Mutations in a minibinder against a Paenibacillus DUF4375 protein

The starting design is a helical minibinder of 70 residues that sits against a DUF4375 domain-containing protein from Paenibacillus, mainly through the binder's third helix. All structures and binding effects described here are computed, not measured.

Target sequence: MSEFTSGQLLMASQKEAIRKHAVPGSLIKVLDEKWVAYLTHDDNYLEYQDAPDYIYQLSNDAPVLYFTNFSDHFWGYRIFSNGQEIAYLRISYELPGEIIHEILQERYPDKEIFELYDDDLQEEISKEVFENGILDDAIEQLFDECNVSAFKLFDITNEQIEKLRLILNPTYYREHKKLFNLVDEFKEIVGINEMSWIRHERVEEKEDYEEMF

Starting design: MEEEVKELMELVEELEKMEGYDEEYVRKLRKLLDKVDRMENPNRGPVALLRYLARKAIYPVEEKQYREGR

Computed backbone of the complex, before any changes:
Amino acid sequence: MSEFTSGQLLMASQKEAIRKHAVPGSLIKVLDEKWVAYLTHDDNYLEYQDAPDYIYQLSNDAPVLYFTNFSDHFWGYRIFSNGQEIAYLRISYELPGEIIHEILQERYPDKEIFELYDDDLQEEISKEVFENGILDDAIEQLFDECNVSAFKLFDITNEQIEKLRLILNPTYYREHKKLFNLVDEFKEIVGINEMSWIRHERVEEKEDYEEMF
Amino acid sequence: MEEEVKELMELVEELEKMEGYDEEYVRKLRKLLDKVDRMENPNRGPVALLRYLARKAIYPVEEKQYREGR
């Protein structure tokens, strides 16, 4: 079974802000003294331009950390404060293939998938992606908006933020042999190891949660 | 190696045409994907594209299995 964790994290001291903005059917669970999890149906928005409107509204009263860990597909986070997204990270485990697919769709929108696997065509595109800087540029861009300083909104210390800078950058990404370990390093530094195997659609026993109506 | 990549391509294309989910089929696809992931240089042009397409195809079934506790 693969982990598909997704939801919002807020400081436990700001649990009342969640209740003020709560969506019917959503769930709240205090994870520890620092963190409360806020689980909603619309919990898969890492790859969309916008979060649901109620997230922006909630962020006017309390900072919101959206976190997603979807097995060996992707992980990432978004931070919302004062009605705005101020941080974004998405780490896909198939970045080169995503880029190649996008290039093929853009340049050859009328070709069938099998035509796109021609060795000569893929060799040319592979050179563009791996050798002519496209992948390198994409790796740099992964971290353009990750804004690790925003974690100060959750009382994350300057020492912890510096640790995040050491692992959330293009150099570490290129040198990291097992990208699957990066999410675990992130969770350890931020202190959200308890945000594991947790998602609204997976909760079977609501007794551990406070349900919003 | 070329045989595994060709088999992966055939399975991904067939899965894209399916309207439902077949857990046994996705399990076979996952095993083949894991073999391809272990090849030397699994991120070369056509292999990188196939790995992406395969993961994209199996993602909905794996997510459903998680929701259902299986």

Along helix 3, binder L49, L50 and L53 gather around target Y117, and binder Y52 lies over target E94, G97, E98 and H101. Binder R51 and R55 form salt bridges with target E94, while binder Y59, E62 and E63 reach target F4. Helix 1 meets target F114. This design is the current lead at the outset.

Step 1 changes Y to Q at position 52 and E to W at position 63, both in helix 3, and predicted affinity decreases sharply. The variant has no reliable placement on the target. It gives up the ring that covers target G97 and H101 and the salt bridge to target R199, and either loss could matter.

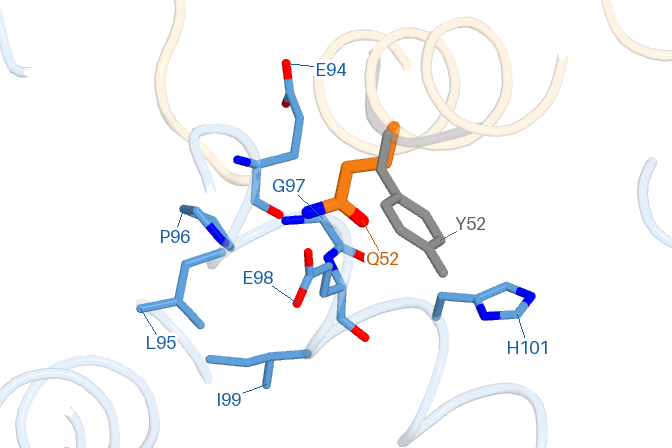
Y to Q at position 52, overlaid on the earlier pose near target E94, G97 and H101, with the old side chain gray, the new one orange and target residues blue. These views use one predicted model apiece and draw its polar contacts as dashes; the description keeps to bonds found in a majority of the models.

Step 2 changes G to T at position 45 and P to Q at position 46, early in helix 3, and predicted binding is essentially unchanged. Where glycine only grazes the target, T45 meets target I100 and I125 and hydrogen-bonds to S126. Binder Q46 keeps the proline's contact with target Q122 and adds hydrogen bonds to Y117 and D119. Lost contacts with target F4 and W197 may offset these gains, and neither mutation is kept.

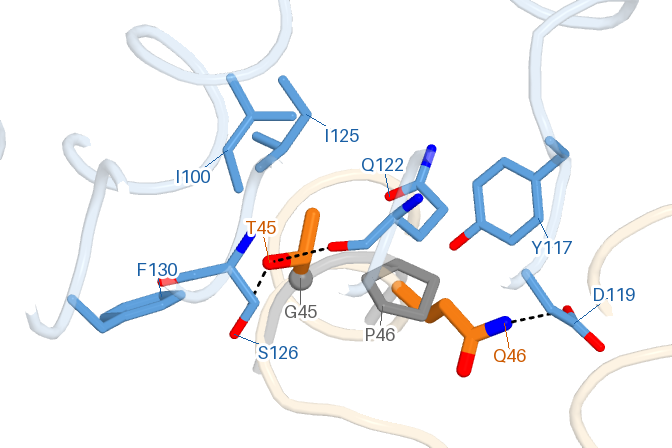
G to T at position 45 and P to Q at position 46, near target I100, D119, Q122 and S126.

Step 3 changes A to R at position 48 in helix 3 and R to W at position 67 in the tail, and the predicted effect is strongly negative. No dependable pose emerges. In the current lead, A48 rests against target P96, where arginine may not fit, and R67 lies beside target E201, which may prefer a positive neighbor.

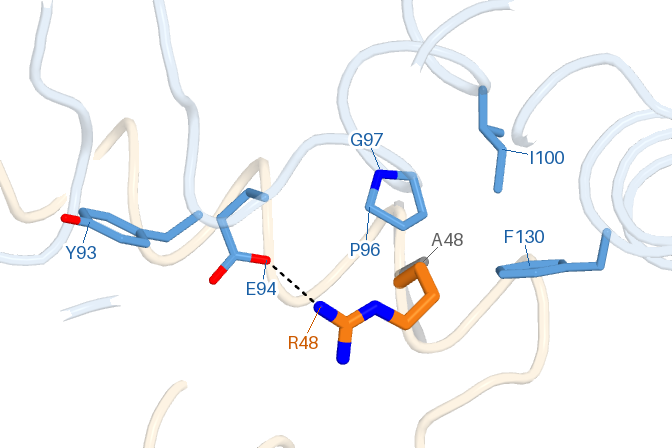
A to R at position 48, near target P96, G97 and I100.

Step 4 changes Y to W at position 52 and R to N at position 55, and the variant is far inferior by the score. Its placement is uncertain. Tryptophan may be too bulky for the site over target G97, and the short, neutral asparagine cannot reproduce the salt bridges to target D72 and E94.

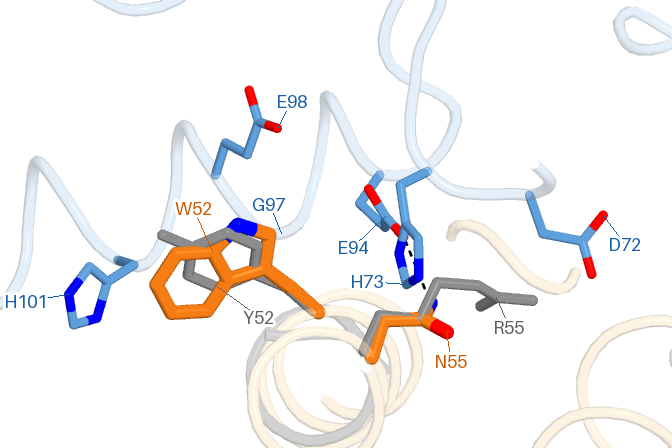
Y to W at position 52 and R to N at position 55, near target D72, E94 and H101.

Step 5 changes Y to E at position 59 and E to W at position 63, and is predicted to boost binding greatly. Binder W63 trades the salt bridge to target R199 for a backbone hydrogen bond and spreads over target S6, D43, N44, F70 and E201, plausibly burying more surface. Binder E59 keeps the tyrosine's contacts with target F70 and H73, though it loses F4 and N44 and approaches the like-charged E47. In helix 2, binder Y25 and K28 gain target F114, and K28 pairs with target E112. Credit cannot be divided between the mutations, and both enter the current lead.

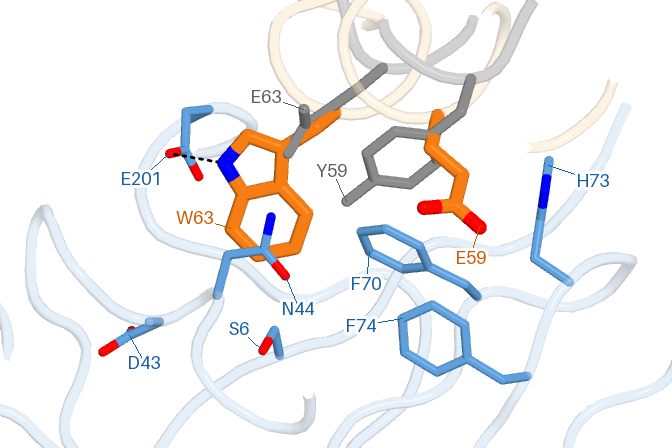
E to W at position 63 and Y to E at position 59, near target S6, N44, F70 and H73.

Step 6 changes M to V at position 9 in helix 1 and R to S at position 55, and predicted affinity falls steeply. Binder V9 reaches target F114 and Y117, which methionine no longer holds, but binder Y25 and K28 lose their contacts. Serine hydrogen-bonds to target H73 and gives up the salt bridge to E94, a likely cost.

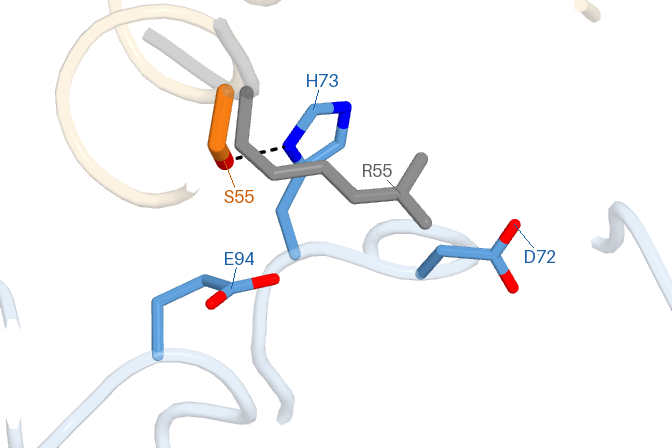
R to S at position 55, near target D72, H73 and E94.

Step 7 changes M to V at position 9 and P to T at position 46, and the result is superior by the score. Neither residue at position 9 holds a steady contact. Threonine replaces the proline's contacts with target Y117 and Q122 with a hydrogen bond to Q122, while binder N43 gains a hydrogen bond to target E123. This polar pairing may explain the gain, although neither mutation is isolated. Both join the current lead.

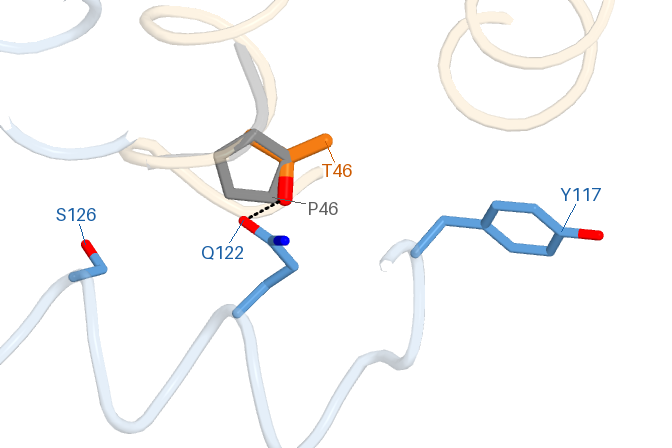
P to T at position 46, near target Y117, Q122 and S126.

Step 8 changes R to P at position 44, at the start of helix 3, and R to S at position 55, with a large negative predicted effect. Proline only brushes target F130, which the long arginine lies against. Serine again forfeits the salt bridge to target E94, and binder Y25 and K28 lose their hold on target F114 and E112.

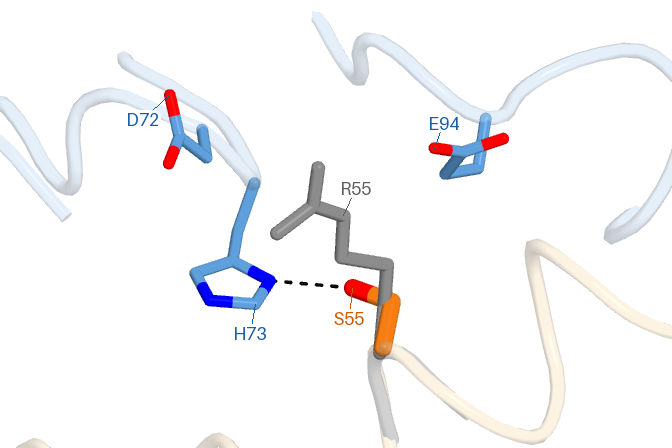
R to S at position 55, beside target D72, H73 and E94.

Step 9 changes N to P at position 43, in the loop before helix 3, and L to H at position 53, and is predicted to diminish binding greatly. The complex cannot be modelled with confidence. Proline cannot donate the asparagine's hydrogen bond to target E123, and polar histidine probably suits target I113 and F114 less well than leucine.

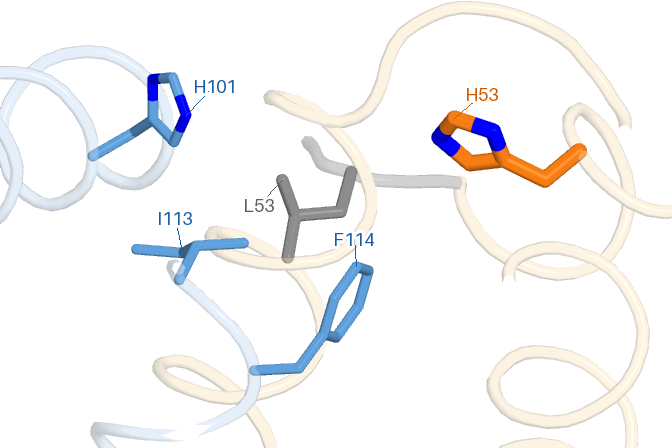
L to H at position 53, overlaid on the earlier pose near target H101, I113 and F114.

Step 10 changes N to P at position 43 and R to S at position 55, and predicted affinity decreases markedly. Bonds to target E123 and E94 are removed together, and no reliable pose remains. Since earlier S55 variants keep a pose, the proline probably adds harm of its own.

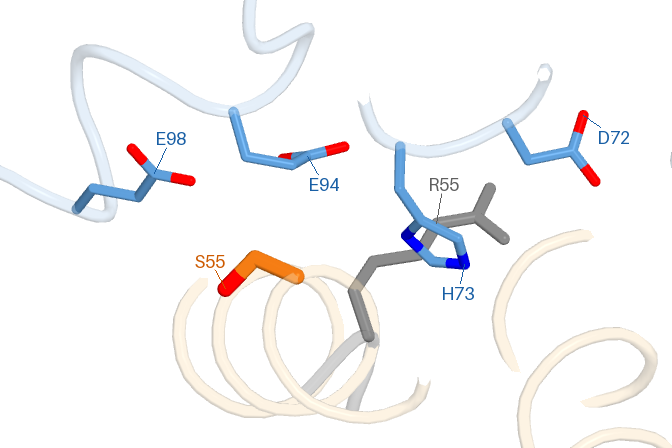
R to S at position 55, near target H73, E94 and E98.

Step 11 changes K to V at position 35 in helix 2 and G to D at position 45, and the variant is much inferior by the score. Its binding mode is unresolved. Valine lacks the lysine's reach toward target Y117. The backbone of binder G45 hydrogen-bonds to target S126, and aspartate would put a charge near the hydrophobic target I100 and F130, probably a poor match.

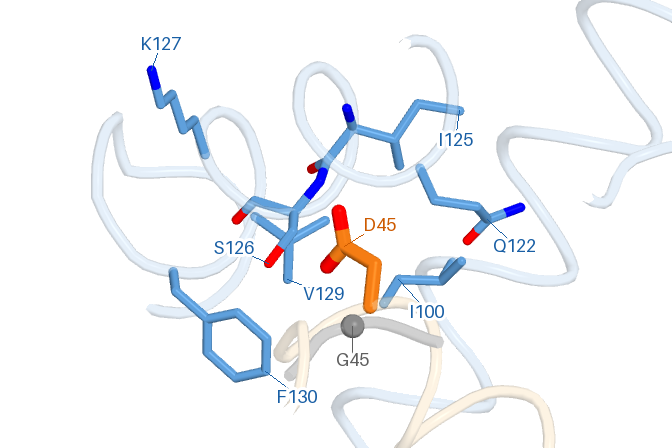
G to D at position 45, overlaid on the earlier pose near target I100, S126 and F130.

Step 12 changes E to L at position 59 and Q to I at position 65 in the tail, and the predicted effect is heavily negative. Leucine removes the like-charge approach to target E47 and meets F4, H73 and F74, but loses the hydrogen bond to H73. Position 65 loses its backbone bond to target R199. The pose shifts and binder Y25 and K28 disengage, suggesting that these polar contacts help position the binder.

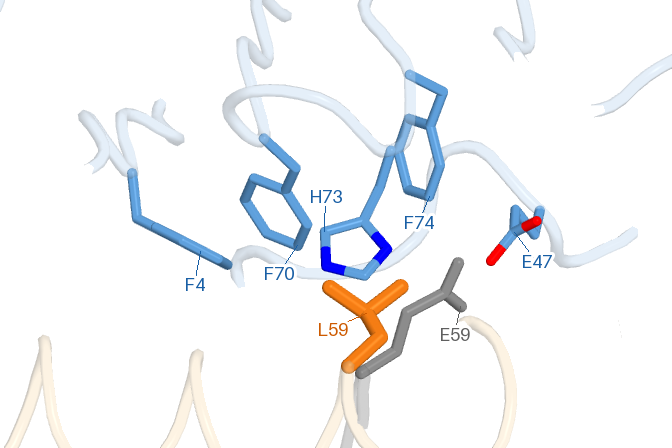
E to L at position 59, near target F4, E47, H73 and F74.

Step 13 changes R to F at position 44 and K to Y at position 56 in helix 3, and predicted affinity drops substantially. No trustworthy pose results. Phenylalanine might seem suited to the arginine's partner, target F130, but tyrosine removes the lysine's salt bridge to target E47. Their separate effects are unknown.

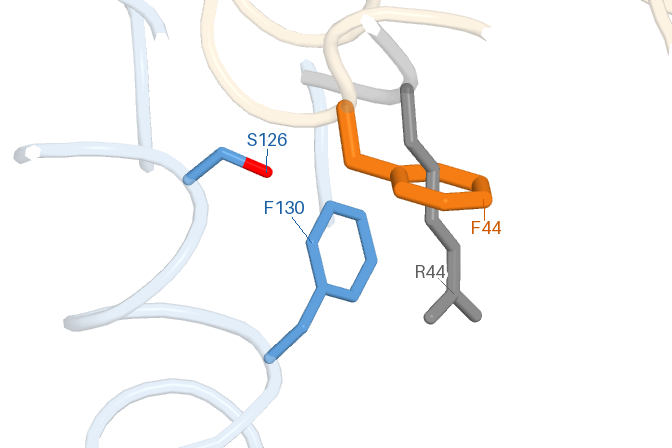
R to F at position 44, overlaid on the earlier pose near target S126 and F130.

Step 14 changes Q to M at position 65 and E to K at position 68, both in the tail, and is predicted to diminish binding sharply. The backbone bond of position 65 moves from target R199 to R202, and position 68 loses a marginal contact with target E204. Binder Y25 and K28 also disengage. The local changes do not explain so large an effect.

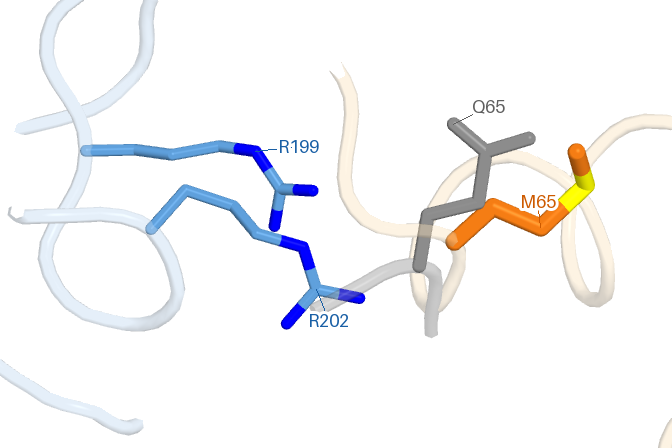
Q to M at position 65, near target R199 and R202.

Step 15 changes G to W at position 45 and Y to H at position 52, and ends far inferior by the score. The binder adopts a different pose. Position 45 leaves target S126 for the distant F4, S6 and F70, suggesting that tryptophan does not fit the original site. Binder H52 hydrogen-bonds to target E47 and E94 but abandons G97, E98 and H101.

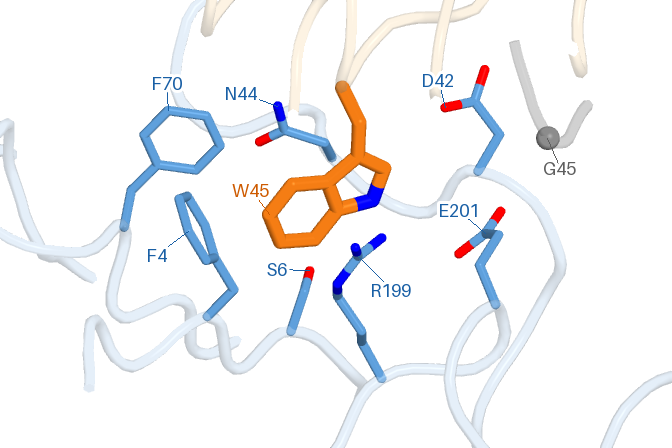
G to W at position 45, with the old binder overlaid on the new pose near target F4, S6 and F70.

Step 16 changes L to F at position 29 in helix 2 and E to A at position 68, and predicted affinity decreases. Phenylalanine meets target F114 just as leucine does, and alanine drops the faint contact with target E204. Binder T46 loses its hydrogen bond to target Q122, and binder K28 loosens against target E112, perhaps because the larger ring nudges the interface.

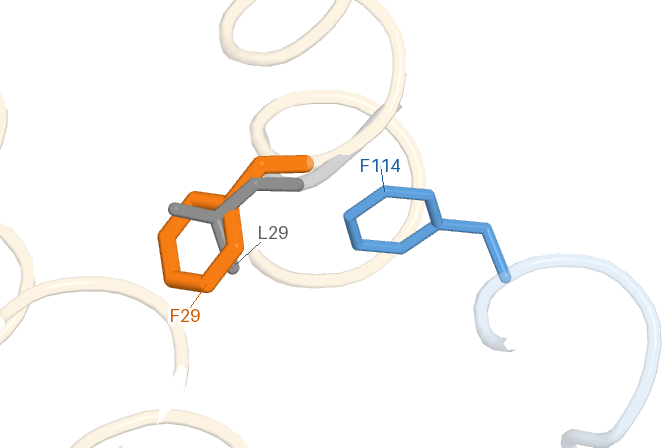
L to F at position 29, beside target F114.

Step 17 changes L to Q at position 49 and R to Y at position 55, both in helix 3, and the predicted effect is strongly negative. Glutamine keeps target I100 and hydrogen-bonds to Q122, but loses H101 and brings a polar group to a hydrophobic site. Tyrosine still touches target H73 and E94 without the salt bridge. Binder L32 and L53 also lose contacts with target F114 and I113, respectively.

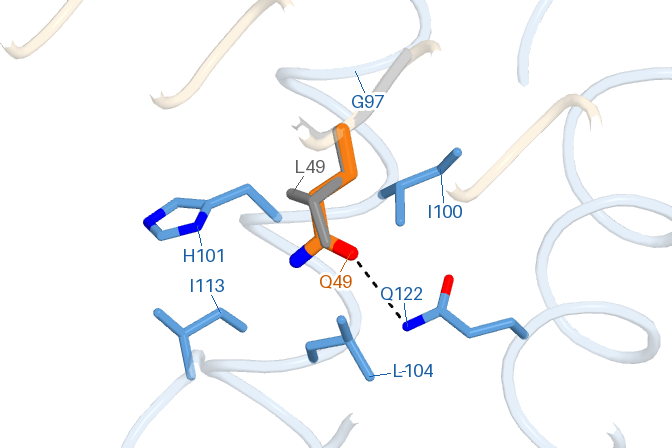
L to Q at position 49, near target I100, H101 and Q122.

Step 18 changes K to Q at position 35 and R to V at position 55, and is predicted to diminish binding. Glutamine loses the lysine's contact with target Y117. Valine stays against target H73 and E94, but like the other neutral replacements it cannot pair with the E94 charge, which probably contributes.

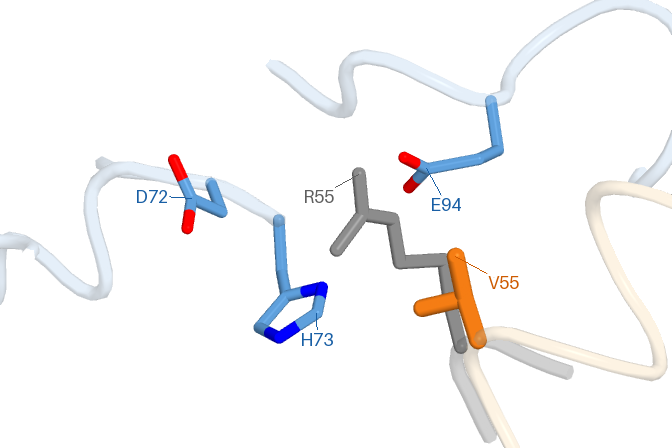
R to V at position 55, near target D72, H73 and E94.

The best design overall comes from step 7 and is far superior to the start by the score, with a confidently modelled interface. It carries V9, T46, E59 and W63.

Final design: MEEEVKELVELVEELEKMEGYDEEYVRKLRKLLDKVDRMENPNRGTVALLRYLARKAIEPVEWKQYREGR

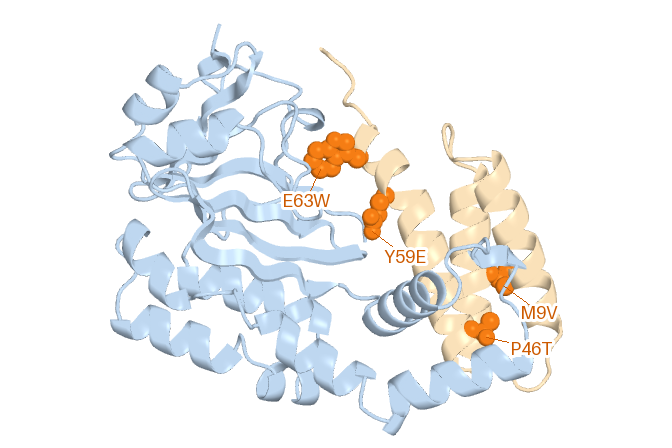
The final complex, with the target pale blue, the binder pale orange and side chains that differ from the start as orange spheres.

Because mutations come in pairs, the preferences of single positions are inferences. The predictions favor a binder whose third helix carries the interface, with a small A48 against target P96, leucines at 49 and 53 against target I100, H101, I113 and F114, and Y52 over target G97. They favor positive side chains facing the target's acids: R51 and R55 at E94, K56 at E47 and K28 at E112. Every variant replacing R55 fares worse.

At one end of that helix, the favored residues are N43 and T46, hydrogen-bonding to target E123 and Q122, with a small, uncharged residue at 45. At the other, they are the pair E59 and W63, supplying a hydrogen bond to target H73 and a broad ring near target F4 and S6, followed by Q65 near target R199. Binder Y25, K28, L29, L32 and K35 in helix 2 cover target F114 and Y117. The predictions argue against proline at 43 or 44, bulk or charge at 45 and 48, polar replacements for L49 and L53, and exchanging Y52 or the salt-bridging residues.